Changing a nanobody against a helix-turn-helix protein

The target is a bacterial helix-turn-helix domain-containing protein, possibly a single domain of it. Its site is mostly helical, mixing nonpolar patches with glutamines and charged side chains.

Target sequence: MKTAIESPQAKAERLLMAMFPDKDDLKKLTASNRSHEKMDLLRQTIAQLIIEGIPTAVIARILKTGQATIQYHARWLEKNGRIVKPSRFAHWIDAREV

Starting nanobody: QVQLQESGGGLVQSGGSLRLSCAASRNYFLFFKMGWYRQAPGNQRELVASITLSGRKKYVDSVKGRFTISRDIAENTVYLQMNSLNPEDTAVYYCKGTRVTASGTDIYWGKGTQVTVSS

Co-folded model of the target and the binder:
């Protein structure tokens, strides 16, 4: 990597590969099943990407899901005290930092 | 700061069982890998078991078939079920969590819980 600034997509891909170093593990995240275990994994992965500052549009593209789904999970996380979006910030942050 | 807290240690007779738990202070703090390490006096800390975010498990040979690692992703908790304990299992057991950030990999350790197996 020779650039001074990493793109949001490149950053998100690097983070996902670090969280899921085996491609088969990453496929479990994007599988079509709707088990509670998969949804928990997906939601926690979305939370981590949000906390690291990845835009929701990029998260949707990388996880191959709709922005409405990402926004649903972000709102769930906010409603349950996991992330916050204070008026002085353009993005959600970790609730522990408030 | 995220803190890891172990529980479930104690004194048990040889052949007995214990279940260790380790919880992060915040359940939205995603560890891509969690694990258990142990250290007996005078020895180096050694891996006992680890589990990845997707559920892939590893064990040191001496505990295979006796110990089972598991995790609850929603509660960000890892467990170690220890069966058929013997005195060689006596050690302080430490929880380890590994997370990825934009700047690299961060490692978190618990304070440890004593496991003592009497003959």
């Amino acid at each position: 990597m020779k650039t001074a600034i990493e793109s949001p997509q490149a950053k998100a891909e690097r983070l996902l590969m670090a969280m899921f170093p085996d491609k088969d593990d990453l496929k479990k995240l994007t599988a079509s099943n709707r088990s509670h275990e998969k949804m928990d994994l997906l939601r926690q992965t979305i939370a981590q990407l949000i906390i690291e500052g990845i835009p929701t549009a990029v998260i949707a593209r990388i996880l191959k899901t709709g922005q409405a789904t990402i926004q649903y999970h972000a709102r769930w996380l906010e409603k349950n005290g996991r992330i916050v979006k204070p008026s002085r910030f353009a993005h959600w942050i970790d609730a522990r930092e408030v | 700061q995220v803190q890891l807290q172990e529980s479930g240690g104690g004194l048990v007779q040889s052949g007995g069982s214990l279940r260790l738990s380790c919880a992060a202070s915040r359940n939205y703090f995603l560890f891509f890998k969690m694990g258990w390490y142990r250290q007996a006096p005078g020895n180096q800390r050694e891996l006992v078991a680890s589990i990845t975010l997707s559920g892939r498990k590893k064990y040191v040979d001496s505990v295979k078939g006796r110990f089972t690692i598991s995790r609850d992703i929603a509660e960000n908790t890892v467990y170690l079920q220890m069966n058929s304990l013997n005195p060689e299992d006596t050690a302080v057991y430490y929880c380890k969590g590994t997370r990825v950030t934009a700047s690299g990999t961060d490692i978190y350790w618990g304070k440890g819980t004593q496991v003592t197996v009497s003959s």

Every structure and outcome here is computed, not measured. Numbering is sequential along each chain and follows no antibody scheme. All changes are in the binder, and each trial starts from the running best.

Q: What follows from three changes together: Y to S at position 28 and F to P at position 29 in CDR1, and V to L at position 100 in CDR3?

A: They are predicted to be harmful and are dropped. Beforehand, Y28 rests against target R82, F29 has no steady partner, and V100 touches target L15 and A18. The variant cannot be placed reliably, so no single change can be blamed.

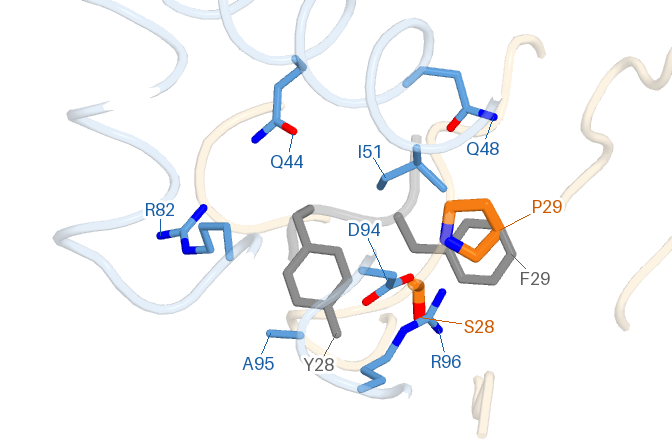
Y to S at position 28 and F to P at position 29, overlaid on the earlier pose near target R82 and R96, with old side chains gray, new ones orange and target residues blue. Only one of the repeated predictions is pictured each time, with dashes for its possible hydrogen bonds; the description keeps to bonds found in a majority of the models.

Q: What about R to N at position 99, in CDR3?

A: This is predicted to be harmless, without gain, so R99 stays. A salt bridge to target E52 gives way to a glancing contact with Q48, suggesting that the bridge is dispensable.

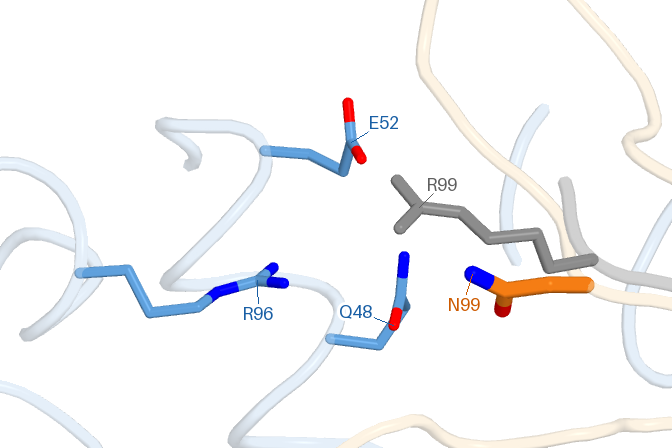
R to N at position 99, with target Q48, E52 and R96.

Q: How does CDR1 fare with Y to F at position 28, L to F at position 30 and F to N at position 32?

A: The trio is superior by the score and becomes the running best. Position 28 moves from target R82 to R96. Positions 30 and 32 leave target M19 and hydrogen-bond to Q48, F30 through its backbone. Binder R99 loses its bridge to target E52. This trial cannot divide the credit.

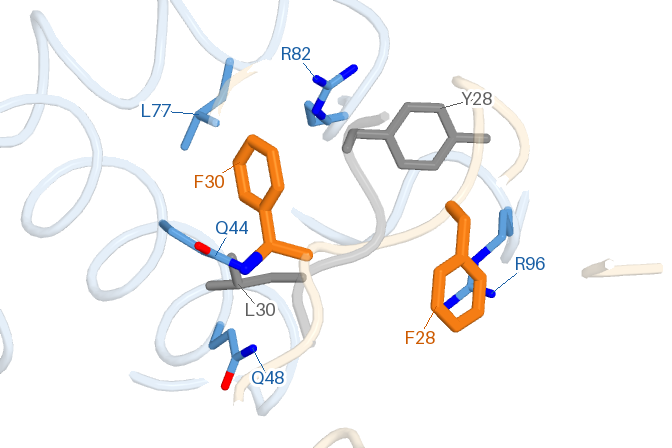
Y to F at position 28 and L to F at position 30, with the old binder overlaid on the new pose near target Q44, Q48 and R96.

Q: Suppose we combine F to A at position 31, S to Q at position 54 and R to Y at position 99, one in each CDR?

A: The set is predicted to be neutral and is not kept. Position 31 still lacks a steady contact, Q54 hydrogen-bonds to the backbone of target M19 instead of to D25, and Y99 grazes target E52. The pose shifts, and a new salt bridge from binder R26 to target E97 may offset lost packing on Q44.

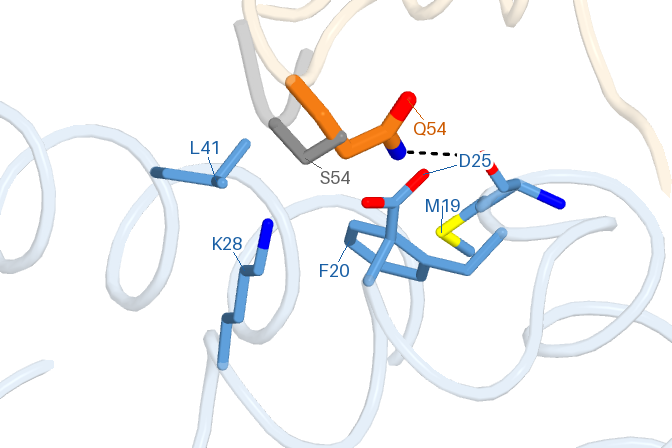
S to Q at position 54, with target M19, F20 and D25.

Q: And R to W at position 99?

A: By the score it is level, and R99 remains. Tryptophan removes a positive charge near target R96 and both packs against and hydrogen-bonds to target Q48, apparently for no net benefit.

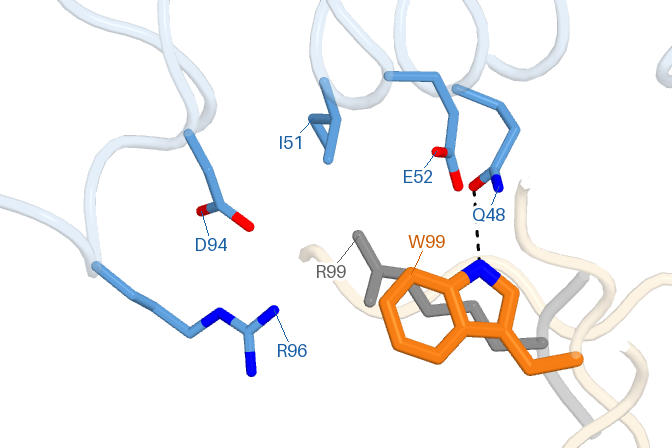
R to W at position 99, with target Q48 and R96.

Q: What comes of S to Q at position 54 and R to Y at position 56 in CDR2, plus R to D at position 99?

A: This is predicted to be very harmful and is discarded. No reliable pose emerges. Tyrosine cannot replace the salt bridges from R56 to target D22 and D25, a plausible cause, though not an isolated one.

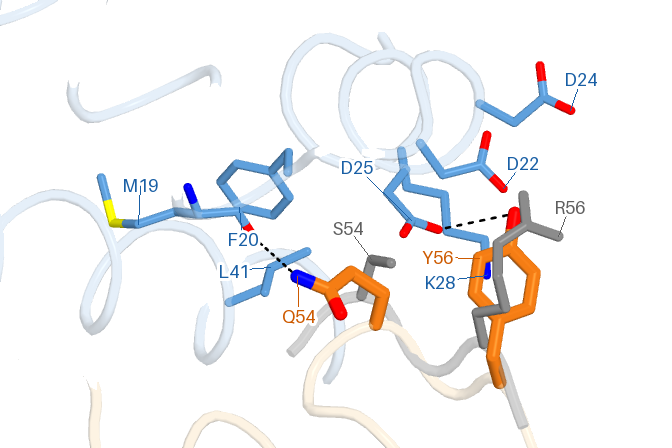
S to Q at position 54 and R to Y at position 56, with target D22 and D25.

Q: What does S to A at position 54 do?

A: It is predicted to be helpful and is carried forward. Alanine gives up a hydrogen bond to target D25 but still fits against F20 and D25 and keeps a backbone bond to K28. Binder F30 also gains target A47 and I51. A small nonpolar group seems to suit this spot better than a hydroxyl.

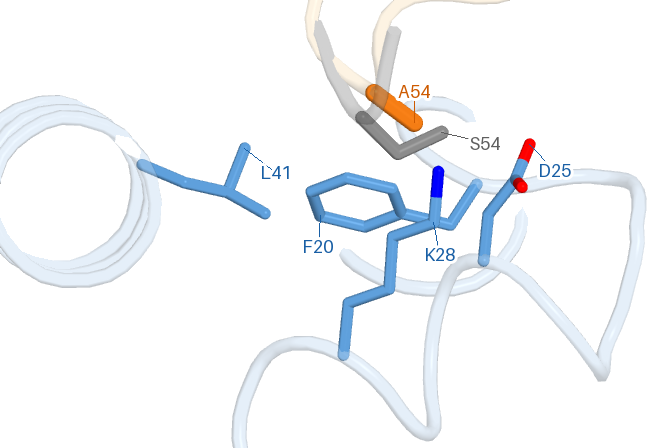
S to A at position 54, with target F20, D25 and K28.

Q: How about F to Y at position 30?

A: The change is predicted to be harmless but is not adopted. Either ring lies against target Q44, A47 and I51, and the hydroxyl adds no bond.

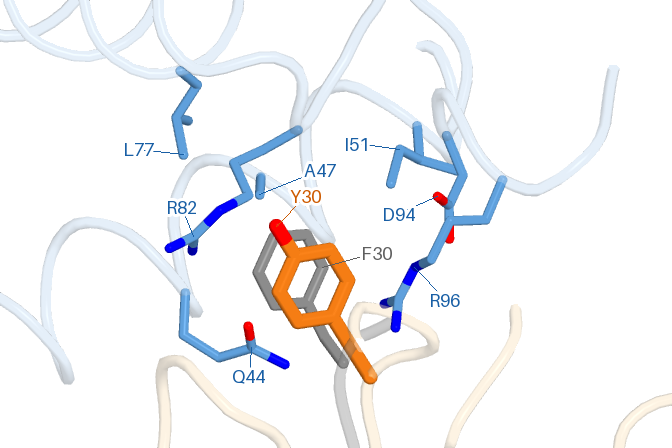
F to Y at position 30, with target Q44, A47 and I51.

Q: What happens with N to L at position 32?

A: It is inferior by the score, so N32 stays. Leucine trades the hydrogen bond to target Q48 for contact with M19, which binder V100 stops touching. The polar pairing appears to be worth more.

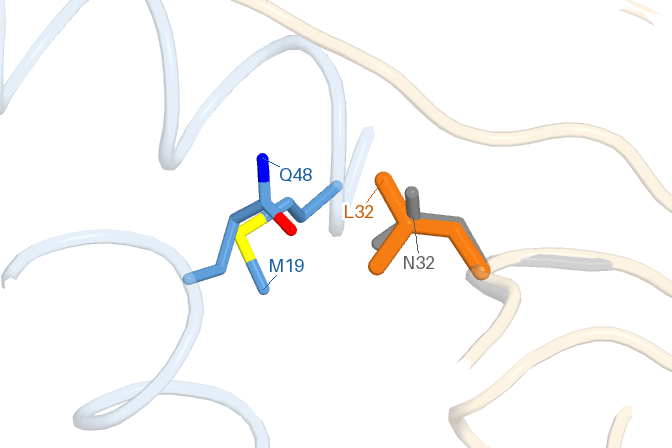
N to L at position 32, with target M19 and Q48.

Q: What of F to I at position 28, F to L at position 30 and A to S at position 54?

A: Together they are predicted to be harmful and are set aside. Position 28 loses target A95 and R96, position 30 exchanges A47 and I51 for Q48, and position 54 bonds to D25 instead of K28. Binder N32 also loses its bond to target Q48. Reduced packing may contribute, but serine alone has already proved inferior to alanine.

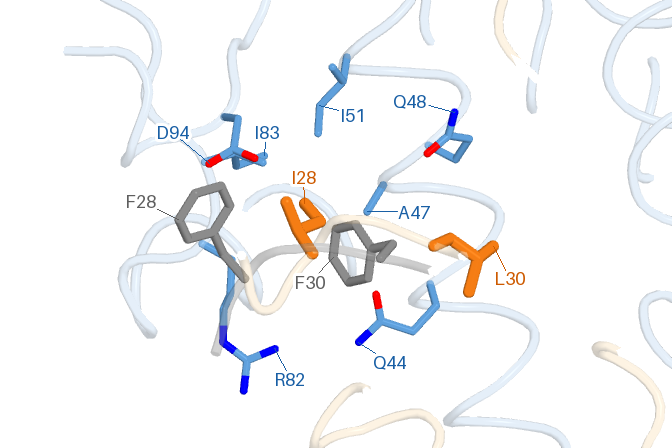
F to I at position 28 and F to L at position 30, with target A47, I51 and R82.

Q: Where does A to L at position 54 lead?

A: To a design that is inferior by the score, so A54 remains. Leucine reaches target L41 but loses the backbone bond to K28. Binder R56 stops packing against target D22 and nears the positive K28, suggesting that bulk displaces the loop.

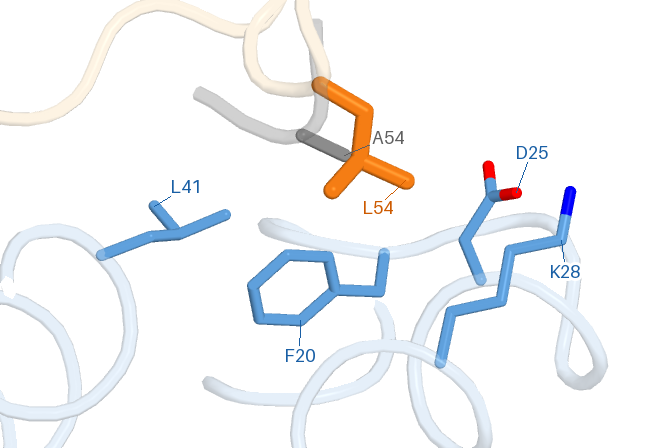
A to L at position 54, with target F20, K28 and L41.

Q: What is the effect of T to S at position 52, in CDR2?

A: It is predicted to be helpful and joins the running best. Threonine has no steady contact, serine only brushes target D25, and binder F30 loses target I51. The contacts do not explain the gain.

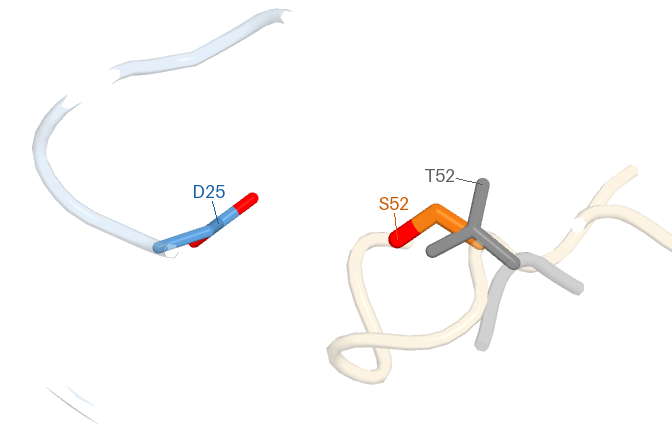
T to S at position 52, with target D25.

Q: And F to I at position 31?

A: Isoleucine is superior by the score and is kept. Both residues hydrogen-bond to target Q44 through the backbone, but binder F30 now regains target I51, so the benefit may lie in seating that neighbouring ring.

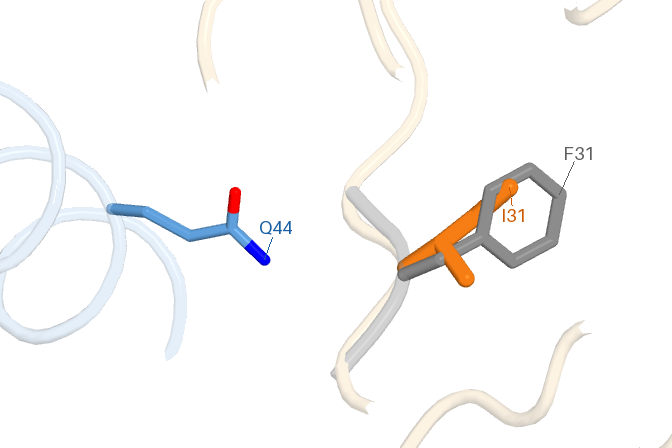
F to I at position 31, with target Q44.

Q: How does N to V at position 27, in CDR1, turn out?

A: It is far inferior by the score and is rejected. Asparagine only skims target R96, and valine has no steady partner, which hardly explains so large a loss. Perhaps the loop needs a backbone shape that branched valine resists.

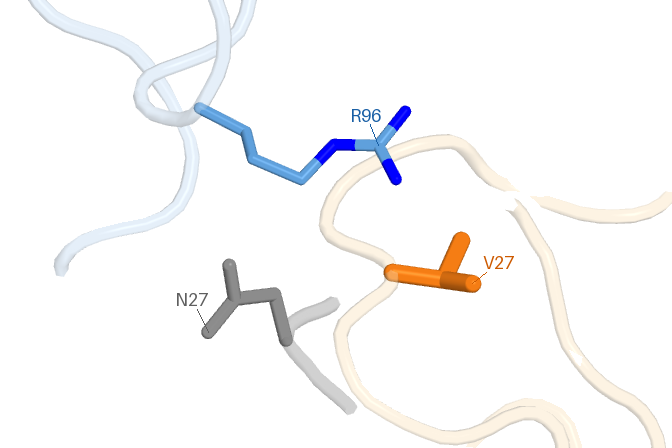
N to V at position 27, with target R96.

Q: What does F to Y at position 30 do in the present running best?

A: Here it is predicted to be harmful, and F30 stays. Phenylalanine now nestles among target Q44, A47, Q48, I51, R82, I83 and D94, whereas tyrosine keeps only Q48. Binder R99 switches its bridge from target D94 to E52. The more enclosed ring may no longer have room for the hydroxyl tolerated earlier.

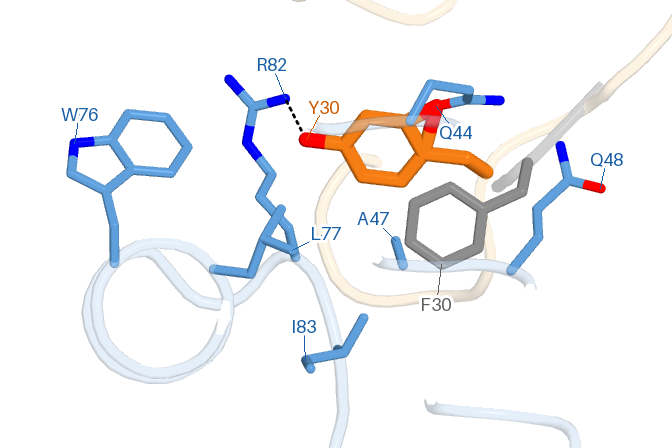
F to Y at position 30, with target A47, Q48, R82 and I83.

Q: What about I to L at position 31?

A: It is predicted to be harmless, with no advantage, so I31 remains. The bond to target Q44 persists, as one might expect of a backbone contact.

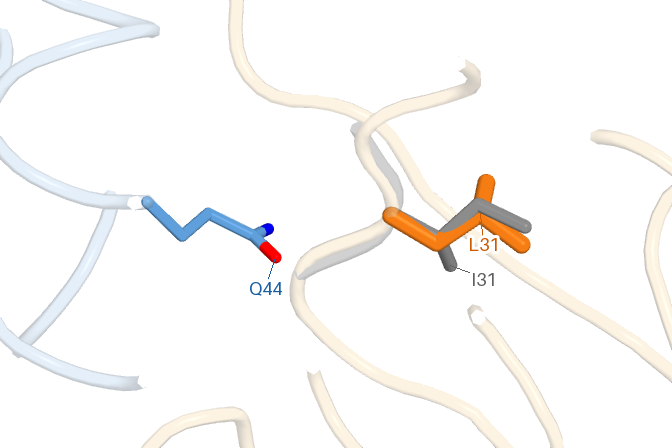
I to L at position 31, with target Q44.

Q: What results from N to F at position 32?

A: This is predicted to be very harmful and is dropped. The ring meets target A18 and M19 but forfeits the hydrogen bond to Q48. Binder I31 loses target Q44, and binder V100 loses target M19. As with leucine, nonpolar contact seems a poor substitute for the amide.

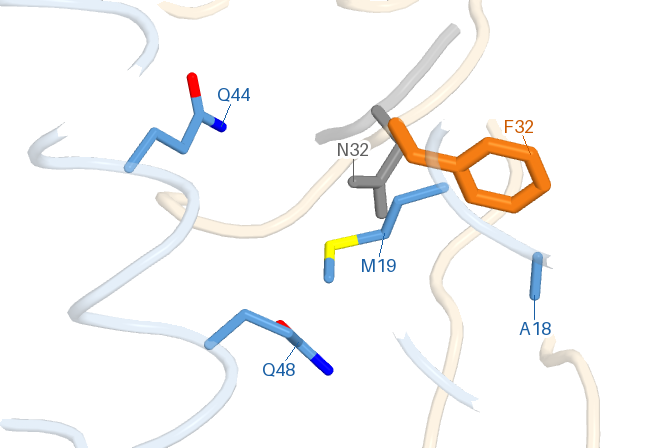
N to F at position 32, with target A18, M19, Q44 and Q48.

The overall best carries F28, F30, I31, N32, S52 and A54, and is far superior to the start by the score, with a confidently predicted interface.

Final nanobody: QVQLQESGGGLVQSGGSLRLSCAASRNFFFINKMGWYRQAPGNQRELVASISLAGRKKYVDSVKGRFTISRDIAENTVYLQMNSLNPEDTAVYYCKGTRVTASGTDIYWGKGTQVTVSS

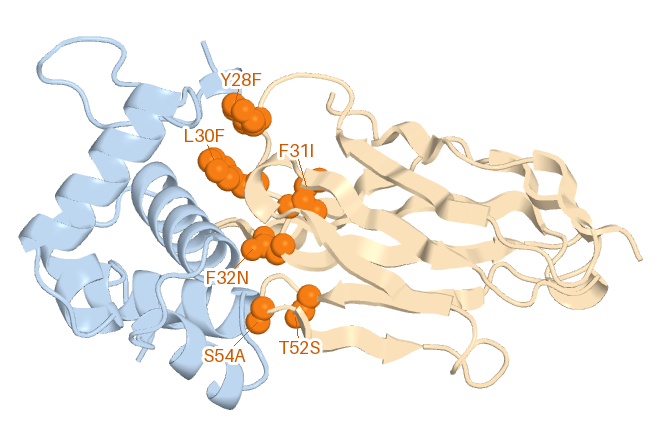
The final complex, with the target pale blue, the binder pale orange and side chains that differ from the start as orange spheres.

Against this target, the predictions favor a plain aromatic ring at binder position 30, beside target A47 and I51, an aliphatic residue at 31, and a small amide at 32 to pair with target Q48. In CDR2 they favor serine at 52 and alanine at 54. The modelled interface also rests on binder R56 facing target D22 and D25, binder L53 and I73 against target L41, and binder V100 against target A18 and M19, though no trial isolates these. Binder position 99 tolerates several side chains. The predictions argue against large nonpolar residues at 32, leucine at 54, valine at 27, and a hydroxyl on the ring at 30 once it is closely surrounded.